Researcher: How does a small helical protein grip a site where greasy side chains lie among charged groups and exposed backbone? The target is a TerB family tellurite resistance protein from an Acidobacteriota bacterium, and the binder has 69 residues.

Target sequence: MDIPLAERGNYYRGLLVLIRKDRVISARERDLMIRLGQGLDFDPRFCEGVIDEVLKNPHIKSKPMKFSDPGIARLFVRDALMIAGIDGEIHPDEWTWIRAVARKNGLTDREIGDGAGSPPPVEPFPG

Starting binder: SKYIEEKYKEVPNADPKGVVEIARAISYFSGEEDEEAKEVYKKILKHAKEKGYKQEYKDVIKSLLKELD

Folding the sequences together gives this model.
């Protein structure tokens, strides 16, 4: 699915909100963020710059986005869960954010989690 | 703010894609009703119009300005 140019910025912002400031960002999390940004056709230097700013600036805009197509929201949830779960567990604050964006876009808890309000199990990347 | 001023200084040396990315970076860290950000977006949009950017790039910049209303 091709994400419209006008929505790519807010898509990536939604992923940046997941970066936890109360811990050191892992090299795996940073690398995945950069790779996801490159999939949006963003320059790696832009990606590194906004990641670095998020780590030192607590005021990233965190209003849930509505996308033009629920398919884009499903892609966002997939990418968001990969970021949030990269080091094993999805933090409750990250899950709350992902649920908020999903609900803004008409996605149900059953579509994105276990249907009872918990995140799905963290999936390892296929080999 | 310092971040907005420093990012805006990059505009003269950036290509059109880079200018759009600068505008996105500013939007990520701007508060609601941020008058400094509004002023900077108007300048970036003017720059994009004067340089003849693709309409899709100008539309992204316009949408960022609209989000501050």
């Amino acid at each position: 699915m091709d994400i419209p140019l006008a929505e790519r910025g807010n898509y990536y912002r939604g992923l940046l909100v997941l970066i936890r400031k109360d811990r050191v960002i892992s090299a795996r999390e940073r690398d995945l963020m950069i790779r996801l940004g490159q999939g949006l056709d963003f320059d790696p230097r832009f990606c590194e710059g906004v990641i670095d700013e998020v780590l030192k600036n607590p005021h990233i805009k965190s209003k849930p986005m509505k996308f033009s197509d629920p398919g884009i929201a499903r892609l966002f949830v997939r990418d968001a869960l990969m970021i949030a779960g990269i080091d094993g567990e999805i933090h409750p604050d990250e899950w709350t954010w992902i649920r908020a964006v999903a609900r803004k876009n008409g996605l149900t808890d059953r579509e994105i989690g276990d249907g009872a309000g918990s995140p799905p199990p963290v999936e390892p990347f296929p080999g | 703010s310092k971040y907005i001023e420093e990012k805006y200084k990059e505009v003269p040396n950036a290509d059109p894609k880079g200018v759009v990315e600068i505008a996105r970076a500013i939007s990520y860290f701007s508060g609601e009703e941020d008058e400094e950000a509004k002023e900077v977006y108007k300048k970036i949009l003017k720059h994009a119009k004067e340089k003849g950017y693709k309409q899709e790039y100008k539309d992204v910049i316009k949408s960022l300005l609209k989000e501050l209303d």

Modeller: It has to cover the nonpolar surface without stranding polar groups. All structures and binding effects here come from computation, not experiment.

Researcher: Could E to K at position 21, in the binder's second helix, weaken the interaction?

Modeller: Yes, it likely weakens it greatly. E21 lies against target F46 and hydrogen-bonds to the backbone of target D43. Lysine cannot accept a hydrogen bond, which may matter, but the variant has no reliable pose to examine.

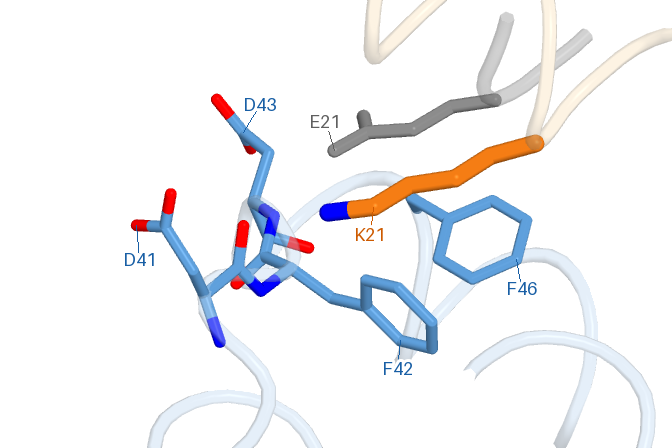
E to K at position 21, overlaid on the parent's pose near target D43 and F46, with the old side chain gray, the new orange and target residues blue. Only one of the repeated predictions is pictured each time, with dashes for its possible hydrogen bonds; some don't hold up in repeat predictions, and the text doesn't count them.

Researcher: Any penalty from R to K at position 24 with Y to I at position 28, on the same helix?

Modeller: Yes, a large predicted penalty. R24 hydrogen-bonds to the target's L5 backbone and meets its F42 and F46. Y28 hydrogen-bonds to the target's G9 backbone and covers its G9, R13, L16, F46 and V50. The variant cannot be placed confidently, and either mutation could be responsible.

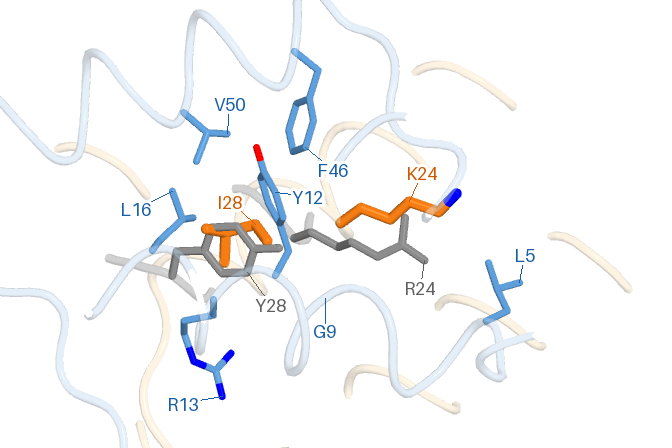
R to K at position 24 and Y to I at position 28, near target L5, R13 and F46.

Researcher: Does E to N at position 21, with K to I at position 58, leave binding unchanged?

Modeller: No, predicted binding goes up, and this becomes the parent sequence. N21 keeps target F46 but drops the bond to D43, while binder A25 eases off F46. Position 58, in the fourth helix, has no lasting target contact with either residue. These contacts don't explain the gain, and this pair cannot apportion credit.

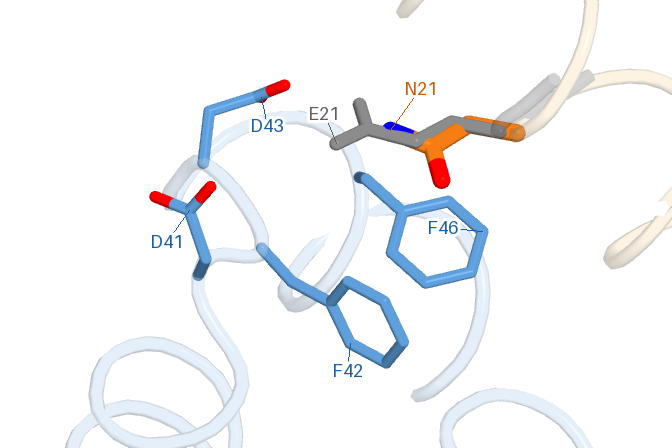
E to N at position 21, beside target D43 and F46.

Researcher: With N to D at position 21 and R to V at position 24, is the binder tighter or looser than the parent sequence?

Modeller: Neither; predicted affinity is about the same, so the parent stays. D21 still meets target F46. V24 keeps the target's F42 and F46 but loses its G9 and the bond to its L5 backbone, and binder K17 loses its salt bridge to target D41. Those links seem dispensable here, though the mutations might offset each other.

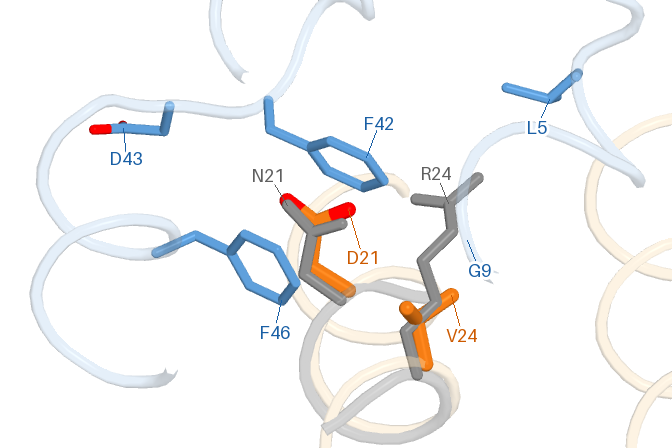
N to D at position 21 and R to V at position 24, near target L5, F42 and F46.

Researcher: Is binding preserved, improved or reduced after E to A at position 32, in a binder loop?

Modeller: Reduced, in the prediction. E32 forms a salt bridge with target K63, whereas alanine makes no lasting contact. Binder F29 picks up target V50, but that apparently doesn't repay the lost charge pair.

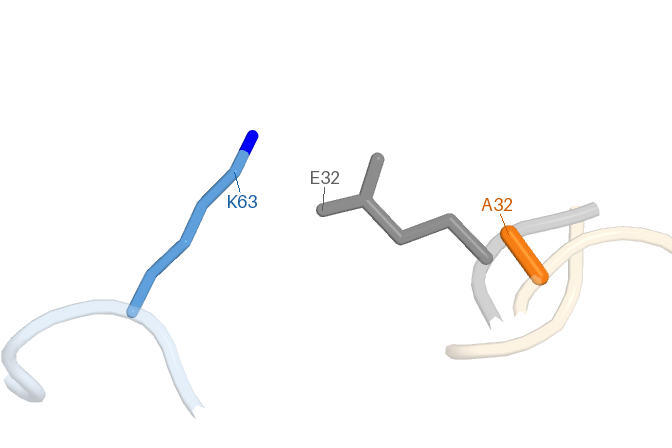
E to A at position 32, beside target K63.

Researcher: Could F to N at position 29, in the second helix, weaken the interaction?

Modeller: Yes, it likely weakens it severely. The ring rests on target E53, V54 and I60. Asparagine is smaller and polar, presumably a poor cover for that largely greasy surface, and no dependable pose emerges.

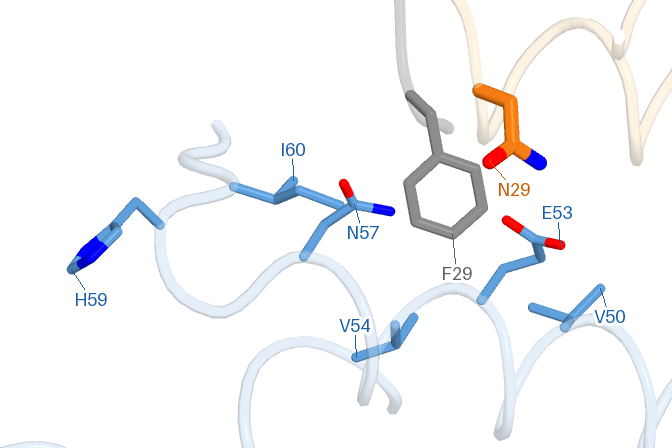
F to N at position 29, near target E53, V54 and I60.

Researcher: Any penalty from Y to L at position 28 with S to A at position 63?

Modeller: Yes, a heavy one is predicted. L28 retains target R13, L16 and V50, but loses the target's G9 and F46, the hydrogen bond to G9 and a backbone-to-backbone bond with K61. Binder position 63, in the fourth helix, only grazes target A6 either way. I suspect the missing ring, though the mutations aren't separated.

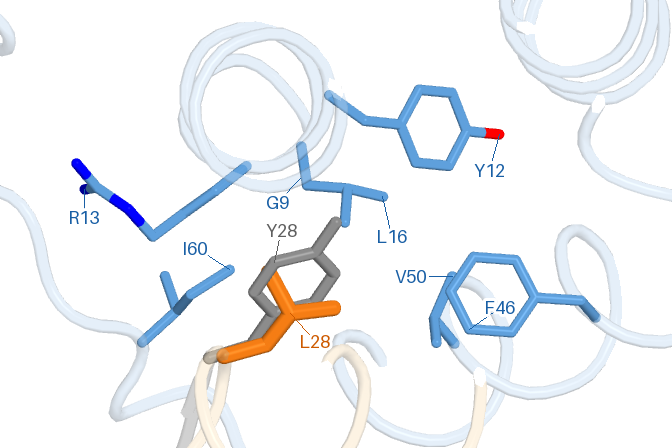
Y to L at position 28, among target G9, R13, L16, F46 and V50.

Researcher: Does F to H at position 29, with S to W at position 30, leave binding unchanged?

Modeller: No, predicted binding falls sharply, with no trustworthy pose. Histidine puts a more polar ring where F29 meets target V54 and I60. Tryptophan adds bulk to a loop where S30 just brushes target K61. Either could hurt.

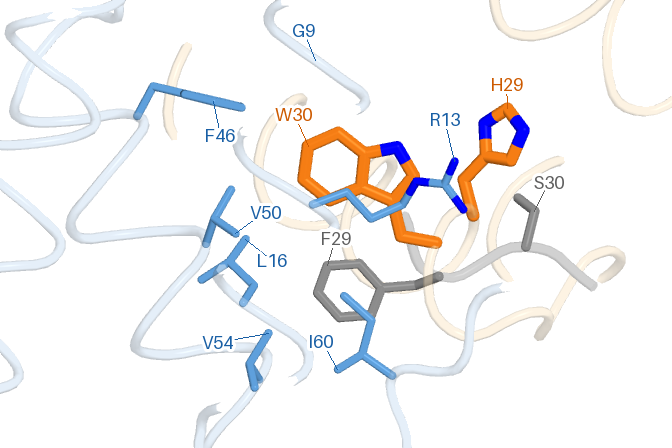
F to H at position 29 and S to W at position 30, near target V50, V54 and I60.

Researcher: Is the variant with A to V at position 25 tighter or looser than the parent sequence?

Modeller: Much looser, as modelled, and its placement is uncertain. A25, in the second helix, only skims target F46 and V50. That might look like room to fill, but branched valine may crowd the interface, and it also suits a helix less well.

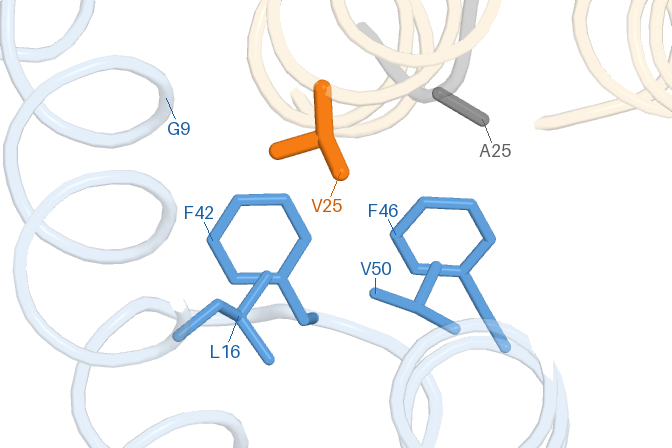
A to V at position 25, facing target F46 and V50.

Researcher: Is binding preserved, improved or reduced after Y to F at position 28?

Modeller: Improved, by prediction, so F28 joins N21 and I58 in the parent sequence. The ring still covers target G9, R13, L16, F46 and V50, and the backbone bond to target K61 survives. The hydrogen bond to G9 goes with the hydroxyl. Perhaps that bond never repaid the cost of taking the hydroxyl out of water.

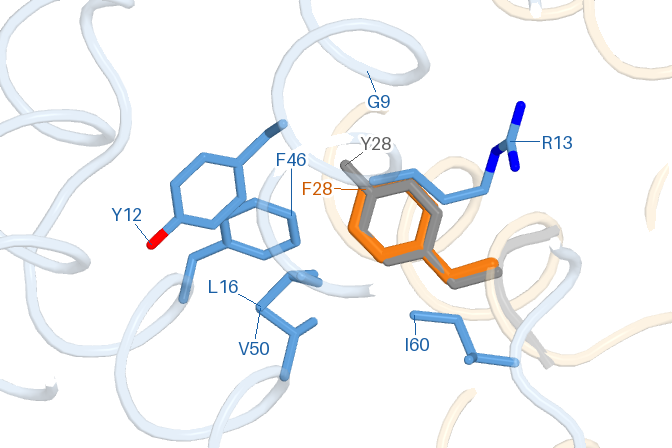
Y to F at position 28, among target G9, R13, L16, F46 and V50.

Researcher: Could going back from N to E at position 21 weaken the interaction?

Modeller: Yes, it likely does. Glutamate keeps target F46 and regains the bond to the target's D43 backbone, yet fares worse. This suggests asparagine contributed to the earlier gain. Charge alone is a doubtful explanation, since aspartate is tolerated alongside V24; a shorter polar side chain may simply fit better.

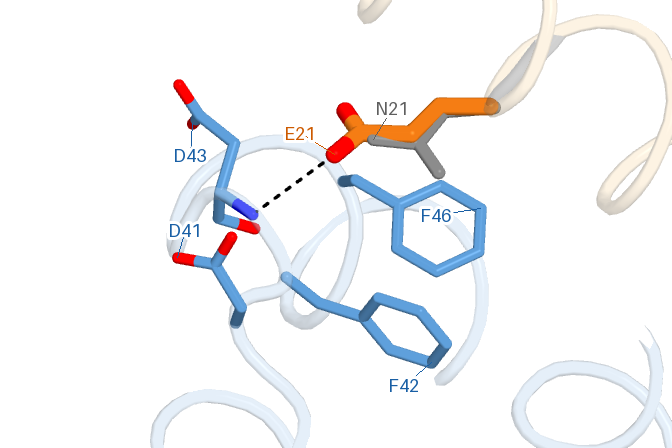
N to E at position 21, beside target D43 and F46.

Researcher: Any penalty from F to V at position 29?

Modeller: Yes, a large computed penalty. F29 reaches target E53, V54, N57 and I60, while valine merely brushes target H59. Being nonpolar is apparently not enough without the ring's reach.

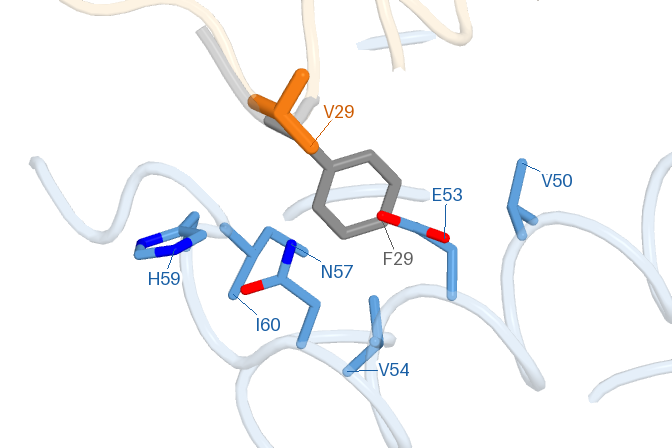
F to V at position 29, near target V54, H59 and I60.

Researcher: Does A to S at position 25, with F to L at position 28, leave binding unchanged?

Modeller: No, predicted binding drops steeply, and the pose is unresolved. Serine brings a hydroxyl toward the target's greasy F46 and V50, and leucine gives up the ring's broad face. Both variants containing L28 do badly, but each carries a second mutation.

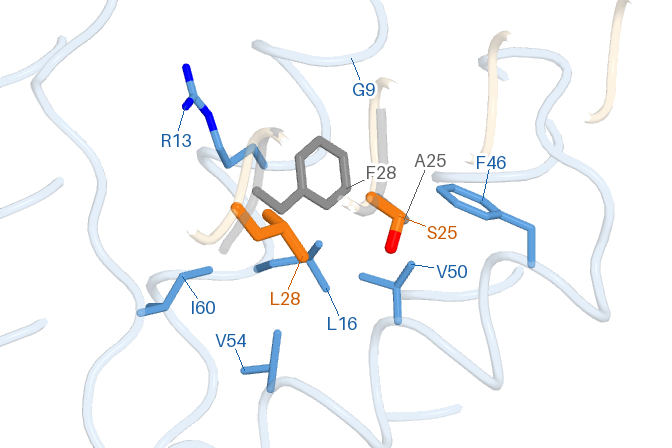
A to S at position 25 and F to L at position 28, near target L16, F46 and V50.

Researcher: With N to G at position 21 and E to D at position 67, is the binder tighter or looser than the parent sequence?

Modeller: Far looser in the prediction, without a credible pose. Glycine removes the side chain touching target F46 and can destabilize a helix. Aspartate shortens the fourth-helix side chain that hydrogen-bonds to target N10. Their shares of the loss are unknown.

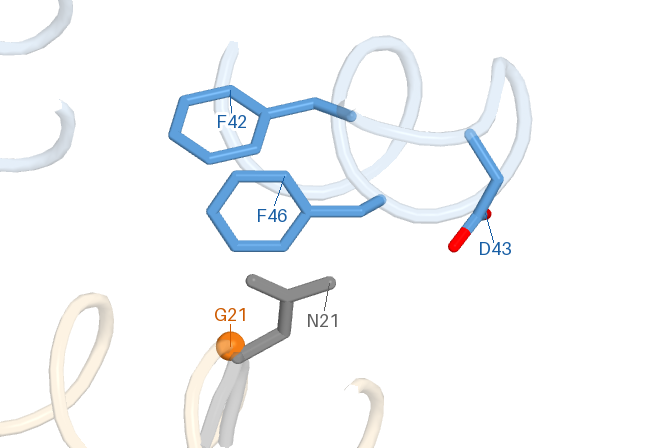
N to G at position 21, overlaid on the parent's pose near target F42, D43 and F46.

Researcher: Is binding preserved, improved or reduced after F to D at position 28?

Modeller: Greatly reduced, as computed, with no convincing pose. Target R13 might seem a partner for aspartate, but the ring also covers the target's L16, F46 and V50, where a small charged group probably fits poorly.

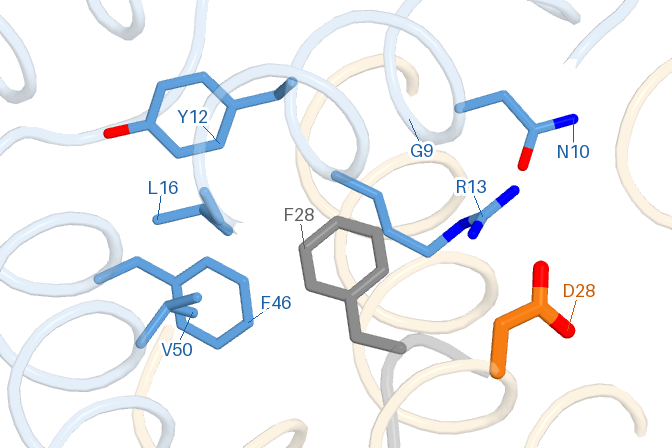
F to D at position 28, near target R13, L16, F46 and V50.

Researcher: Could Y to W at position 3, with E to F at position 56, weaken the interaction?

Modeller: Yes, it likely weakens it greatly. Y3, in the first helix, rests on target E53, and E56, in the fourth, on target L5. Both replacements are bulkier, but without a reliable pose the cause stays open.

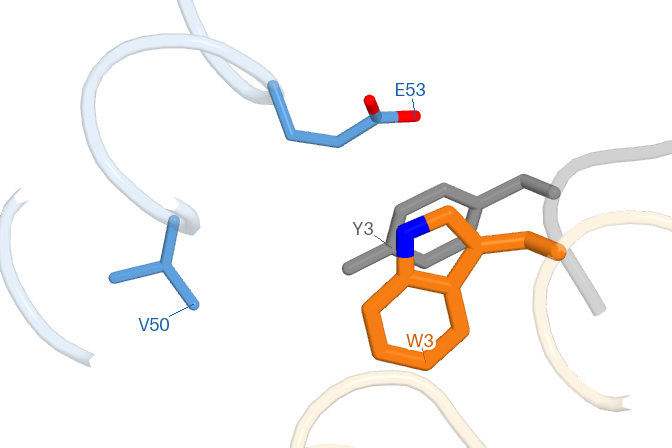
Y to W at position 3, near target V50 and E53.

Researcher: Which design is best overall?

Modeller: The one carrying E to N at position 21, Y to F at position 28 and K to I at position 58. It is predicted to bind far better than the start, with a confidently modelled interface.

Final binder: SKYIEEKYKEVPNADPKGVVNIARAISFFSGEEDEEAKEVYKKILKHAKEKGYKQEYIDVIKSLLKELD

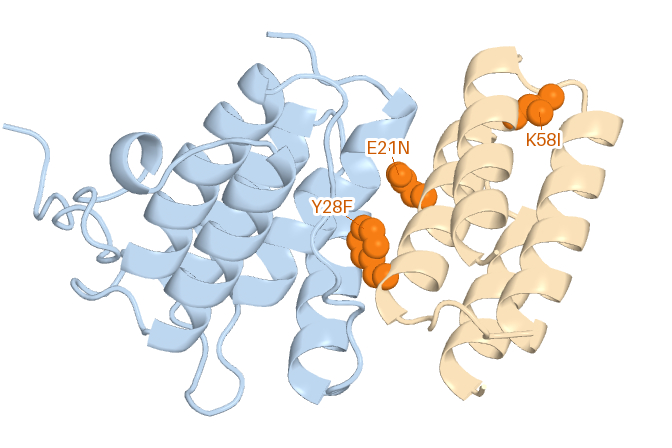
The final complex, with the target pale blue, the binder pale orange and the changed side chains as orange spheres.

Researcher: What does this target want from a binder?

Modeller: The predictions favor neighboring phenylalanines on the second helix: F28 over the target's G9, R13, L16, F46 and V50, and F29 against its E53, V54, N57 and I60. They also favor small alanine at binder position 25, short polar asparagine at 21 and glutamate at 32 to pair with target K63.

Around that core, binder K17 pairs with target D41, and binder R24 and E67 hydrogen-bond to target L5 and N10. Binder E56, Y57 and V60 cover target L5, and binder Y3 meets target E53. Their individual worth, like that of I58, is unsettled.

The predictions argue against swapping either ring for a smaller side chain, putting valine at 25, or placing long, charged residues at 21. An extra hydrogen bond is no guarantee either: at both 21 and 28, the favored residue does without one.